# Nanobody design against a DUF2344 domain-containing protein

The target, a DUF2344 domain-containing protein from Actinomycetota: MILRLQTTKVGKIRFASHRDIAKVWERSLRRAEIPLVYSEGFSPRPKISFGLALPTGAESECEYLDFHLDDQKYETSNISSIPQVLTKVLPEGITITGMVKMPKKYVSLQQSVTSTTWGIEVKENTKDVQKWKEIVLTSDELIIKRTRKGKQVVDDIRPYIRAIGVEEDVSKTTIKAELKTQPRSLRPSEFLVAAKPNLTMVRLRRLKQFIDTGDSQIGPLDLGDSLDSDLELCSS

The starting nanobody (VHH): DVQLQESGGGLVQAGGSLRLSCAASGSISSFFSTGWWRQAPGKEREFVARIRSDGDTNLADSVKGRFTISIDSAENTLALQMNRLKPEDTAVYYCFADSFNKYWGQGTQVTVSS

Structure prediction before any mutation:
Amino acid sequence: MILRLQTTKVGKIRFASHRDIAKVWERSLRRAEIPLVYSEGFSPRPKISFGLALPTGAESECEYLDFHLDDQKYETSNISSIPQVLTKVLPEGITITGMVKMPKKYVSLQQSVTSTTWGIEVKENTKDVQKWKEIVLTSDELIIKRTRKGKQVVDDIRPYIRAIGVEEDVSKTTIKAELKTQPRSLRPSEFLVAAKPNLTMVRLRRLKQFIDTGDSQIGPLDLGDSLDSDLELCSS
Amino acid sequence: DVQLQESGGGLVQAGGSLRLSCAASGSISSFFSTGWWRQAPGKEREFVARIRSDGDTNLADSVKGRFTISIDSAENTLALQMNRLKPEDTAVYYCFADSFNKYWGQGTQVTVSS
Repeated sequence: MILRLQTTKVGKIRFASHRDIAKVWERSLRRAEIPLVYSEGFSPRPKISFGLALPTGAESECEYLDFHLDDQKYETSNISSIPQVLTKVLPEGITITGMVKMPKKYVSLQQSVTSTTWGIEVKENTKDVQKWKEIVLTSDELIIKRTRKGKQVVDDIRPYIRAIGVEEDVSKTTIKAELKTQPRSLRPSEFLVAAKPNLTMVRLRRLKQFIDTGDSQIGPLDLGDSLDSDLELCSS
Repeated sequence: DVQLQESGGGLVQAGGSLRLSCAASGSISSFFSTGWWRQAPGKEREFVARIRSDGDTNLADSVKGRFTISIDSAENTLALQMNRLKPEDTAVYYCFADSFNKYWGQGTQVTVSS
């Protein structure tokens, strides 16, 4: 059985690397006595798949992972309690906010997600950020240079920028941005240098992840079946 | 402080059309997204339509092919064109703007008679 979890990553745990988070999940699943299917081969590993990478230091309200439950070793009536059991053994800041059963054959999280929304606190004042936003939204092209495998690549990032909101909250300027993840993920750091003057990131939080099906925009949990109708989904 | 004001509601016979407008105190096109929700008597408020900063739109399944959402930048208004109206479309229609805070209009009544 394949289960997809939606989680937070907030507070001090935001400084844990991707590798550290993978270790946290392996230990937490073991500590919660959740039996996993293991990979074949010389050094078997538990079957756990993570979604889109989160920059170290960023927080998130909607992280995703899939794991393969060995349902021959686990009481079916206890599956709906997995979120509560795991949340008790996970580090502070990682909370399970949704769980679904995935079909036997499915597209990976990284290939499925088409855009994400970010909350970005910046150093610049709200008036200057509003001017910056207007420049970005009215530009036909926004050319950046980046290094890939030792080569300088020129990208037009304007098509990756779907929406920008700007608000002031307690003397802090925050940007809400929807950035595309296909054909590649546009990074918030790349977005903030899209126009002059460049904006300075203070804090970063991923708010939502979306899958564009052509007819609608859904969340990663919408690709599976609900096991607990009382759980809320991270959507729209 | 953002203020939203709907107009264009009223009474119409089934099969008829109405055009709702929403005026904003700031630039309507500068929000993360803007849209329309509706509430029928005794029901919860439900999503109708949304338009994002890049111009992309989403509509509820119940109104697809009948309703169109647009922004008129010259008038600084959000519009909802409602065609082939049904009695089930009877509701108070609310303009909505999304940033980090959510802003709502006061609502305009739409009544569709059979």

Residues are numbered sequentially along each chain, not by an antibody scheme. The site centred on the target's strand residues R162 to E167 and T174 to E178, with T117 and G119 alongside and the helix residues Q130, K133 and L137 nearby. All three of the nanobody's CDRs touched it. Every structure here was computed, and each change in binding reflects a model's assessment of the interface, not a measurement.

## CDR1 and the salt bridge to R162

Round 1 made the CDR1 substitution S29N, and predicted affinity was higher. S29 had no steady contact with the target, whereas N29 formed a hydrogen bond from its backbone to the target's K133. Since the bond used the main chain, asparagine may have helped by adjusting the loop's shape. S29N became part of the running best.

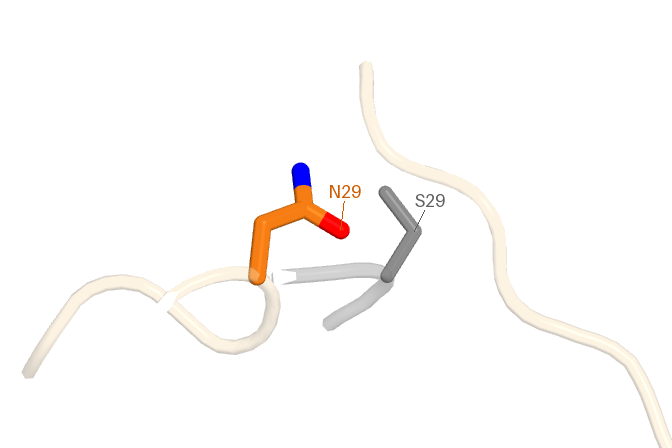
Close-up of S29N, with the old side chain gray and the new one orange; target residues, blue in these close-ups, are too distant to appear here. The close-ups each come from a single predicted structure, whose polar contacts are dashed; the text counts only contacts that most of the models share.

Round 2 tried D56E in CDR2, which left predicted binding essentially unchanged. Aspartate and glutamate both formed a salt bridge with the target's R162, so the charge pair seemed indifferent to the extra length. The running best kept D56.

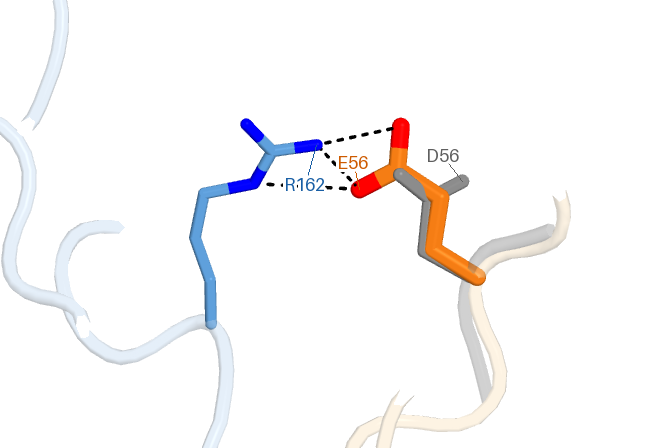
D56E with the target's R162.

In round 3, the CDR1 substitution S30T was predicted to diminish binding. Like serine, threonine shared a main-chain hydrogen bond with the target's V166. It also touched Q130 and bonded through its backbone to K133, while the binder's F32 gained contact with the target's I164. These added contacts did not explain the decline, and S30 stayed.

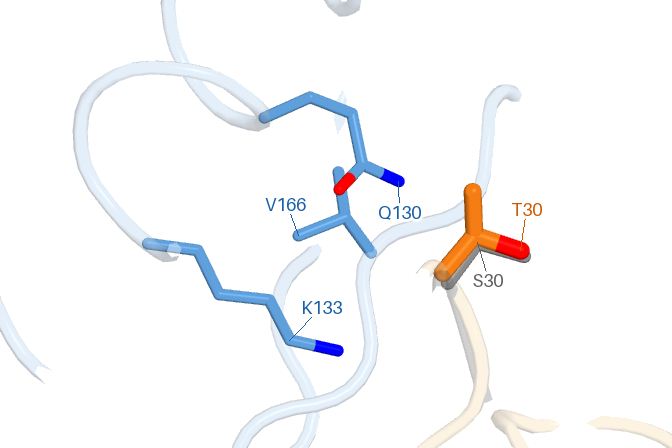
S30T with the target's Q130, K133 and V166.

Round 4 tested F31W, also in CDR1, and the predicted effect was negative. The backbone of F31 had been hydrogen-bonded to the target's K133, but W31 only grazed K133, I164 and G165. The different ring may have shifted the loop out of bonding position. The substitution was dropped.

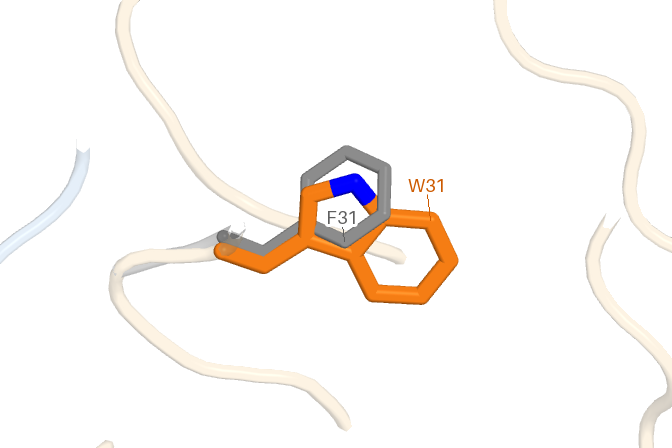
F31W, with no target residue near enough to be drawn.

## The surroundings of E178 and E167

With R52Y in CDR2, round 5 gave a variant predicted to bind far more weakly. R52 had formed a salt bridge with the target's E178 and a hydrogen bond with Q217, and had lain against A163 and R162 despite sharing the latter's charge. The variant could not be placed reliably on the target. Tyrosine lacks arginine's charge and flexible reach, which probably mattered more than any relief of repulsion. R52 was retained.

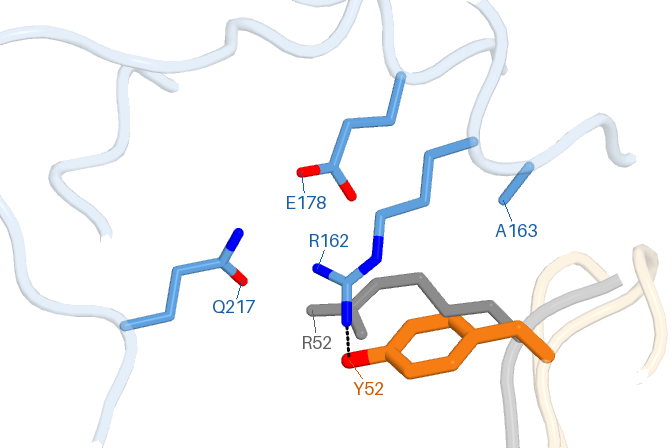
R52Y with the target's R162, A163, E178 and Q217.

Round 6 combined L59A in CDR2 with Y103F in CDR3, and the pair was computed to be strongly unfavorable. L59 had made no lasting target contact and Y103 had only brushed the target's E167, yet the model found no dependable binding arrangement for the variant. Such sparse contacts did not account for the loss, nor could it be assigned to either substitution. Neither was kept.

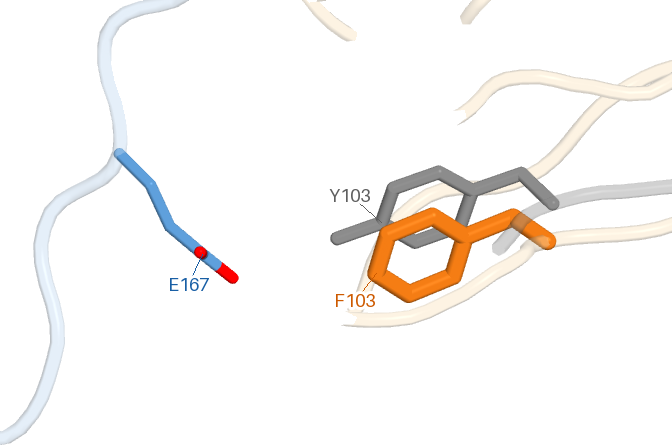
Y103F with the target's E167.

Round 7 introduced F32I in CDR1, and predicted affinity was much lower. F32 had rested on a patch formed by the target's T117, A163, K176, A177 and E178. With isoleucine, the position of the nanobody became uncertain. A smaller, branched side chain probably could not cover the surface that the flat ring had spanned, even though both are hydrophobic. F32 remained.

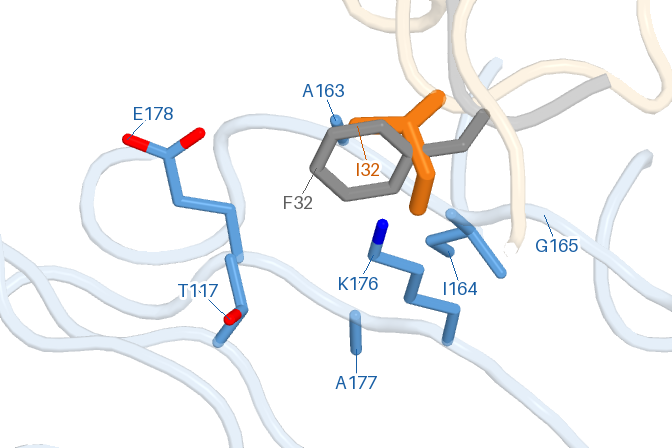
F32I with the target's T117, A163, I164, G165, K176, A177 and E178.

## Along the strand from I164 to E167

The substitution in round 8, S53Q in CDR2, was predicted to diminish binding. Glutamine preserved serine's hydrogen bond to the backbone of the target's I164 and added contact with L137 and A163. The binder's R52 and F100 also picked up contacts, including a salt bridge from R52 to the target's D212. CDR1, however, lost the bonds from N29 to the target's K133 and from S30 to V166, along with F32's contact with T117. The longer side chain may have nudged the nanobody at that loop's expense, and it was not adopted.

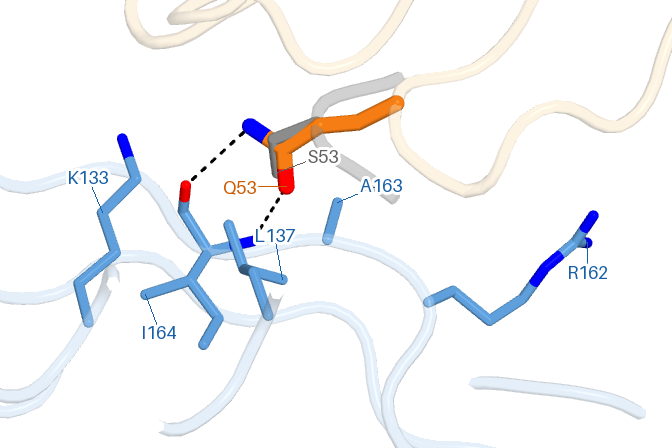
S53Q with the target's K133, L137, R162, A163 and I164.

Round 9 returned to CDR1 with F31Q, which was computed to be unfavorable. The backbone bond to the target's K133 disappeared, leaving only glancing contact with K133 and I164. A larger aromatic and a flexible polar residue had now both lost this bond, suggesting that phenylalanine helped hold the loop in shape. The running best was unchanged.

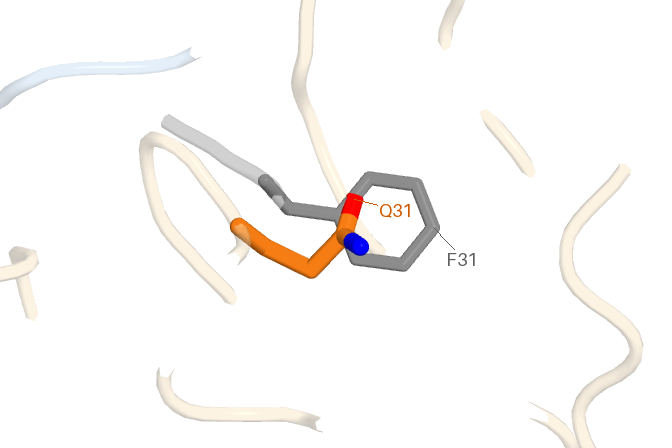
F31Q, with no target residue close enough to appear.

Round 10 paired S30M in CDR1 with S99Y in CDR3, and the predicted effect was strongly negative. S30 had shared a main-chain bond with the target's V166, while S99 had touched E167 and bonded through its backbone to K176. The variant had no trustworthy placement. Either larger side chain might have crowded the strand, but their effects could not be separated. Both were discarded.

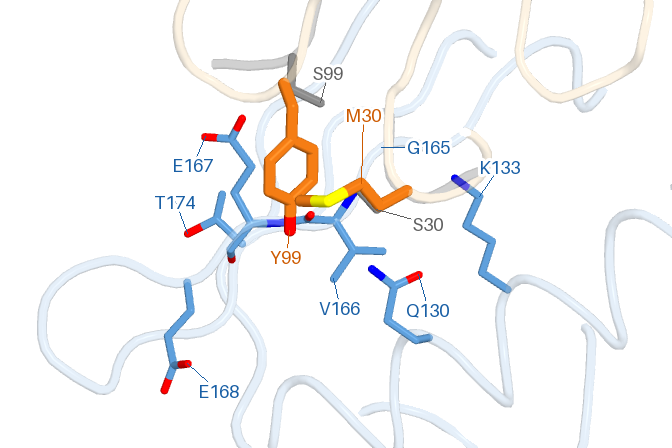
S99Y and S30M, laid onto the earlier design's pose, with the target's Q130, K133, G165, V166, E167, E168 and T174.

In round 11, S99M alone was predicted to boost binding greatly. Methionine kept the backbone bond to the target's K176 and the contact with E167, and extended its packing to G165, V166 and K176. The binder's N29 also gained a backbone bond to the target's Q130. Glycine leaves room on a strand's face, and a slender, flexible, nonpolar side chain plausibly filled the space over G165. S99M joined S29N in the running best.

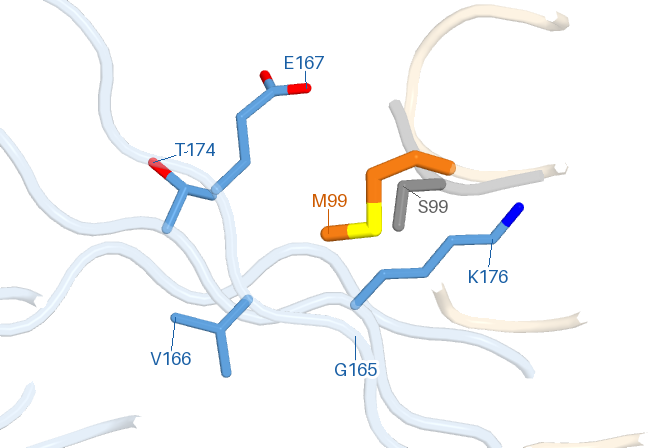
S99M with the target's G165, V166, E167, T174 and K176.

## CDR2 beside R162 and I164

Round 12 made D54G and D56E together in CDR2, and the variant was predicted to bind more tightly. D54 had leaned against the target's R162, whereas G54 formed a main-chain hydrogen bond with it, and E56 maintained the salt bridge. The binder's R52 gained contact with R162, and N58 bonded to the backbone of the target's D215, although framework residue D61 came near that same negative charge. D56E alone had been neutral in an earlier background, which pointed tentatively to glycine's backbone freedom as the cause, but D54G was never tested by itself. Both were carried forward.

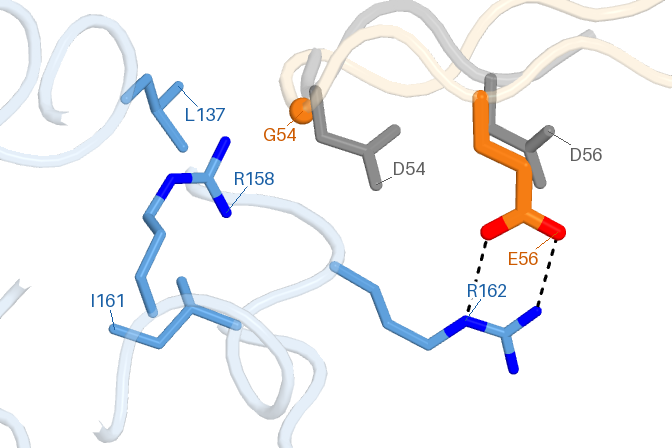
D54G and D56E with the target's L137, R158, I161 and R162.

Round 13 combined the reversion G54D with M99V in CDR3, and predicted affinity was lower. D54 touched the target's R162 without the main-chain bond, and the shorter V99 retained only its contact with E167. The hydrogen bonds from the binder's R52 and N58 to the target's Q217 and D215 were lost too. New backbone bonds from F100 and N101 to the target's E167, and contact between F32 and the target's I164, apparently did not compensate. Either substitution could have been responsible, and the running best kept G54 and M99.

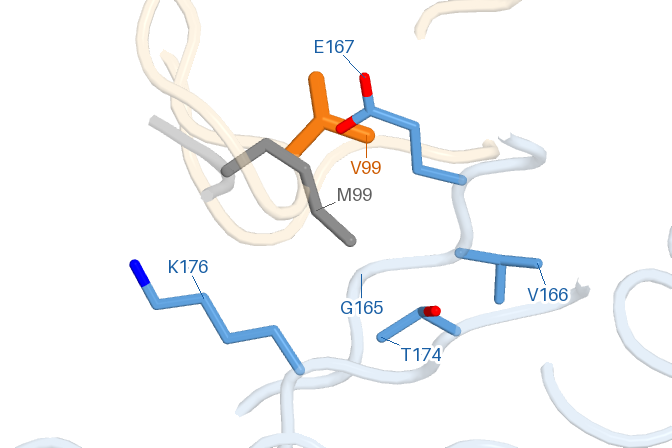
M99V with the target's G165, V166, E167, T174 and K176.

Round 14 placed S53W in CDR2, which was computed to be highly unfavorable. Serine had been hydrogen-bonded to the backbone of the target's I164, and with tryptophan the model no longer settled on a reliable complex. Taken with S53Q, this suggested a snug position where added bulk was costly. S53 stayed.

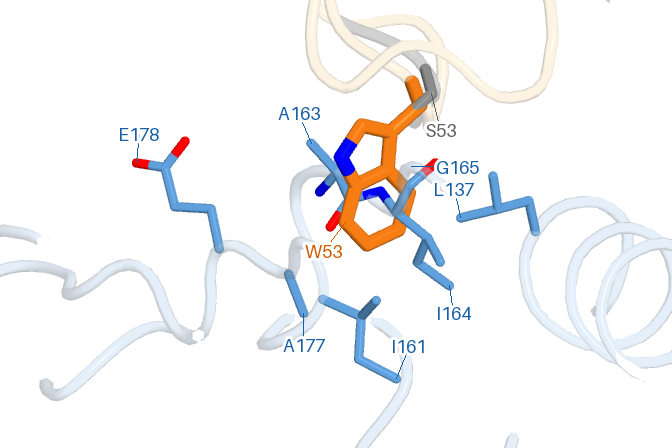
S53W, laid onto the earlier design's pose, with the target's L137, I161, A163, I164, G165, A177 and E178.

## What the target wants from a binder

The best design overall came from round 12 and carried S29N, D54G, D56E and S99M. It was predicted to bind far more tightly than the starting nanobody, with a confidently modelled interface.

Its sequence: DVQLQESGGGLVQAGGSLRLSCAASGSINSFFSTGWWRQAPGKEREFVARIRSGGETNLADSVKGRFTISIDSAENTLALQMNRLKPEDTAVYYCFADMFNKYWGQGTQVTVSS

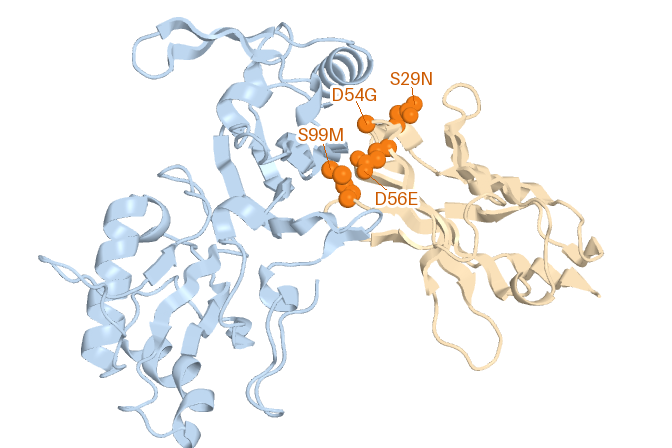
The whole final complex, with the target pale blue, the binder pale orange and the side chains that differ from the start as orange spheres.

The predictions favored nonpolar coverage of the target's strands. That meant phenylalanine at binder position 32 over the patch around A163 and A177, and a long, flexible methionine at 99 across G165 to E167. The binder's F100 lay over the target's G119, E167, T174 to K176 and L207, though it was never varied.

Around this core, the modelled interface relied on matched charges and backbone hydrogen bonds. The binder's R52 paired with the target's E178, and either acidic residue at 56 paired with R162. Untested salt bridges also joined the binder's D98 and K64 to the target's K176 and D215, respectively. Small binder residues suited the target's exposed main chain: serine at 30 for V166, serine at 53 for I164 and, less certainly, glycine at 54 for R162. In CDR1, N29 and F31 were favored, both presenting their backbones to the target's K133.

The predictions argued against enlarging binder positions 30 and 53, replacing F31, or giving up the ring at 32 or the arginine at 52. Extra contacts alone were a poor guide, since S30T and S53Q both added some and still lowered predicted affinity.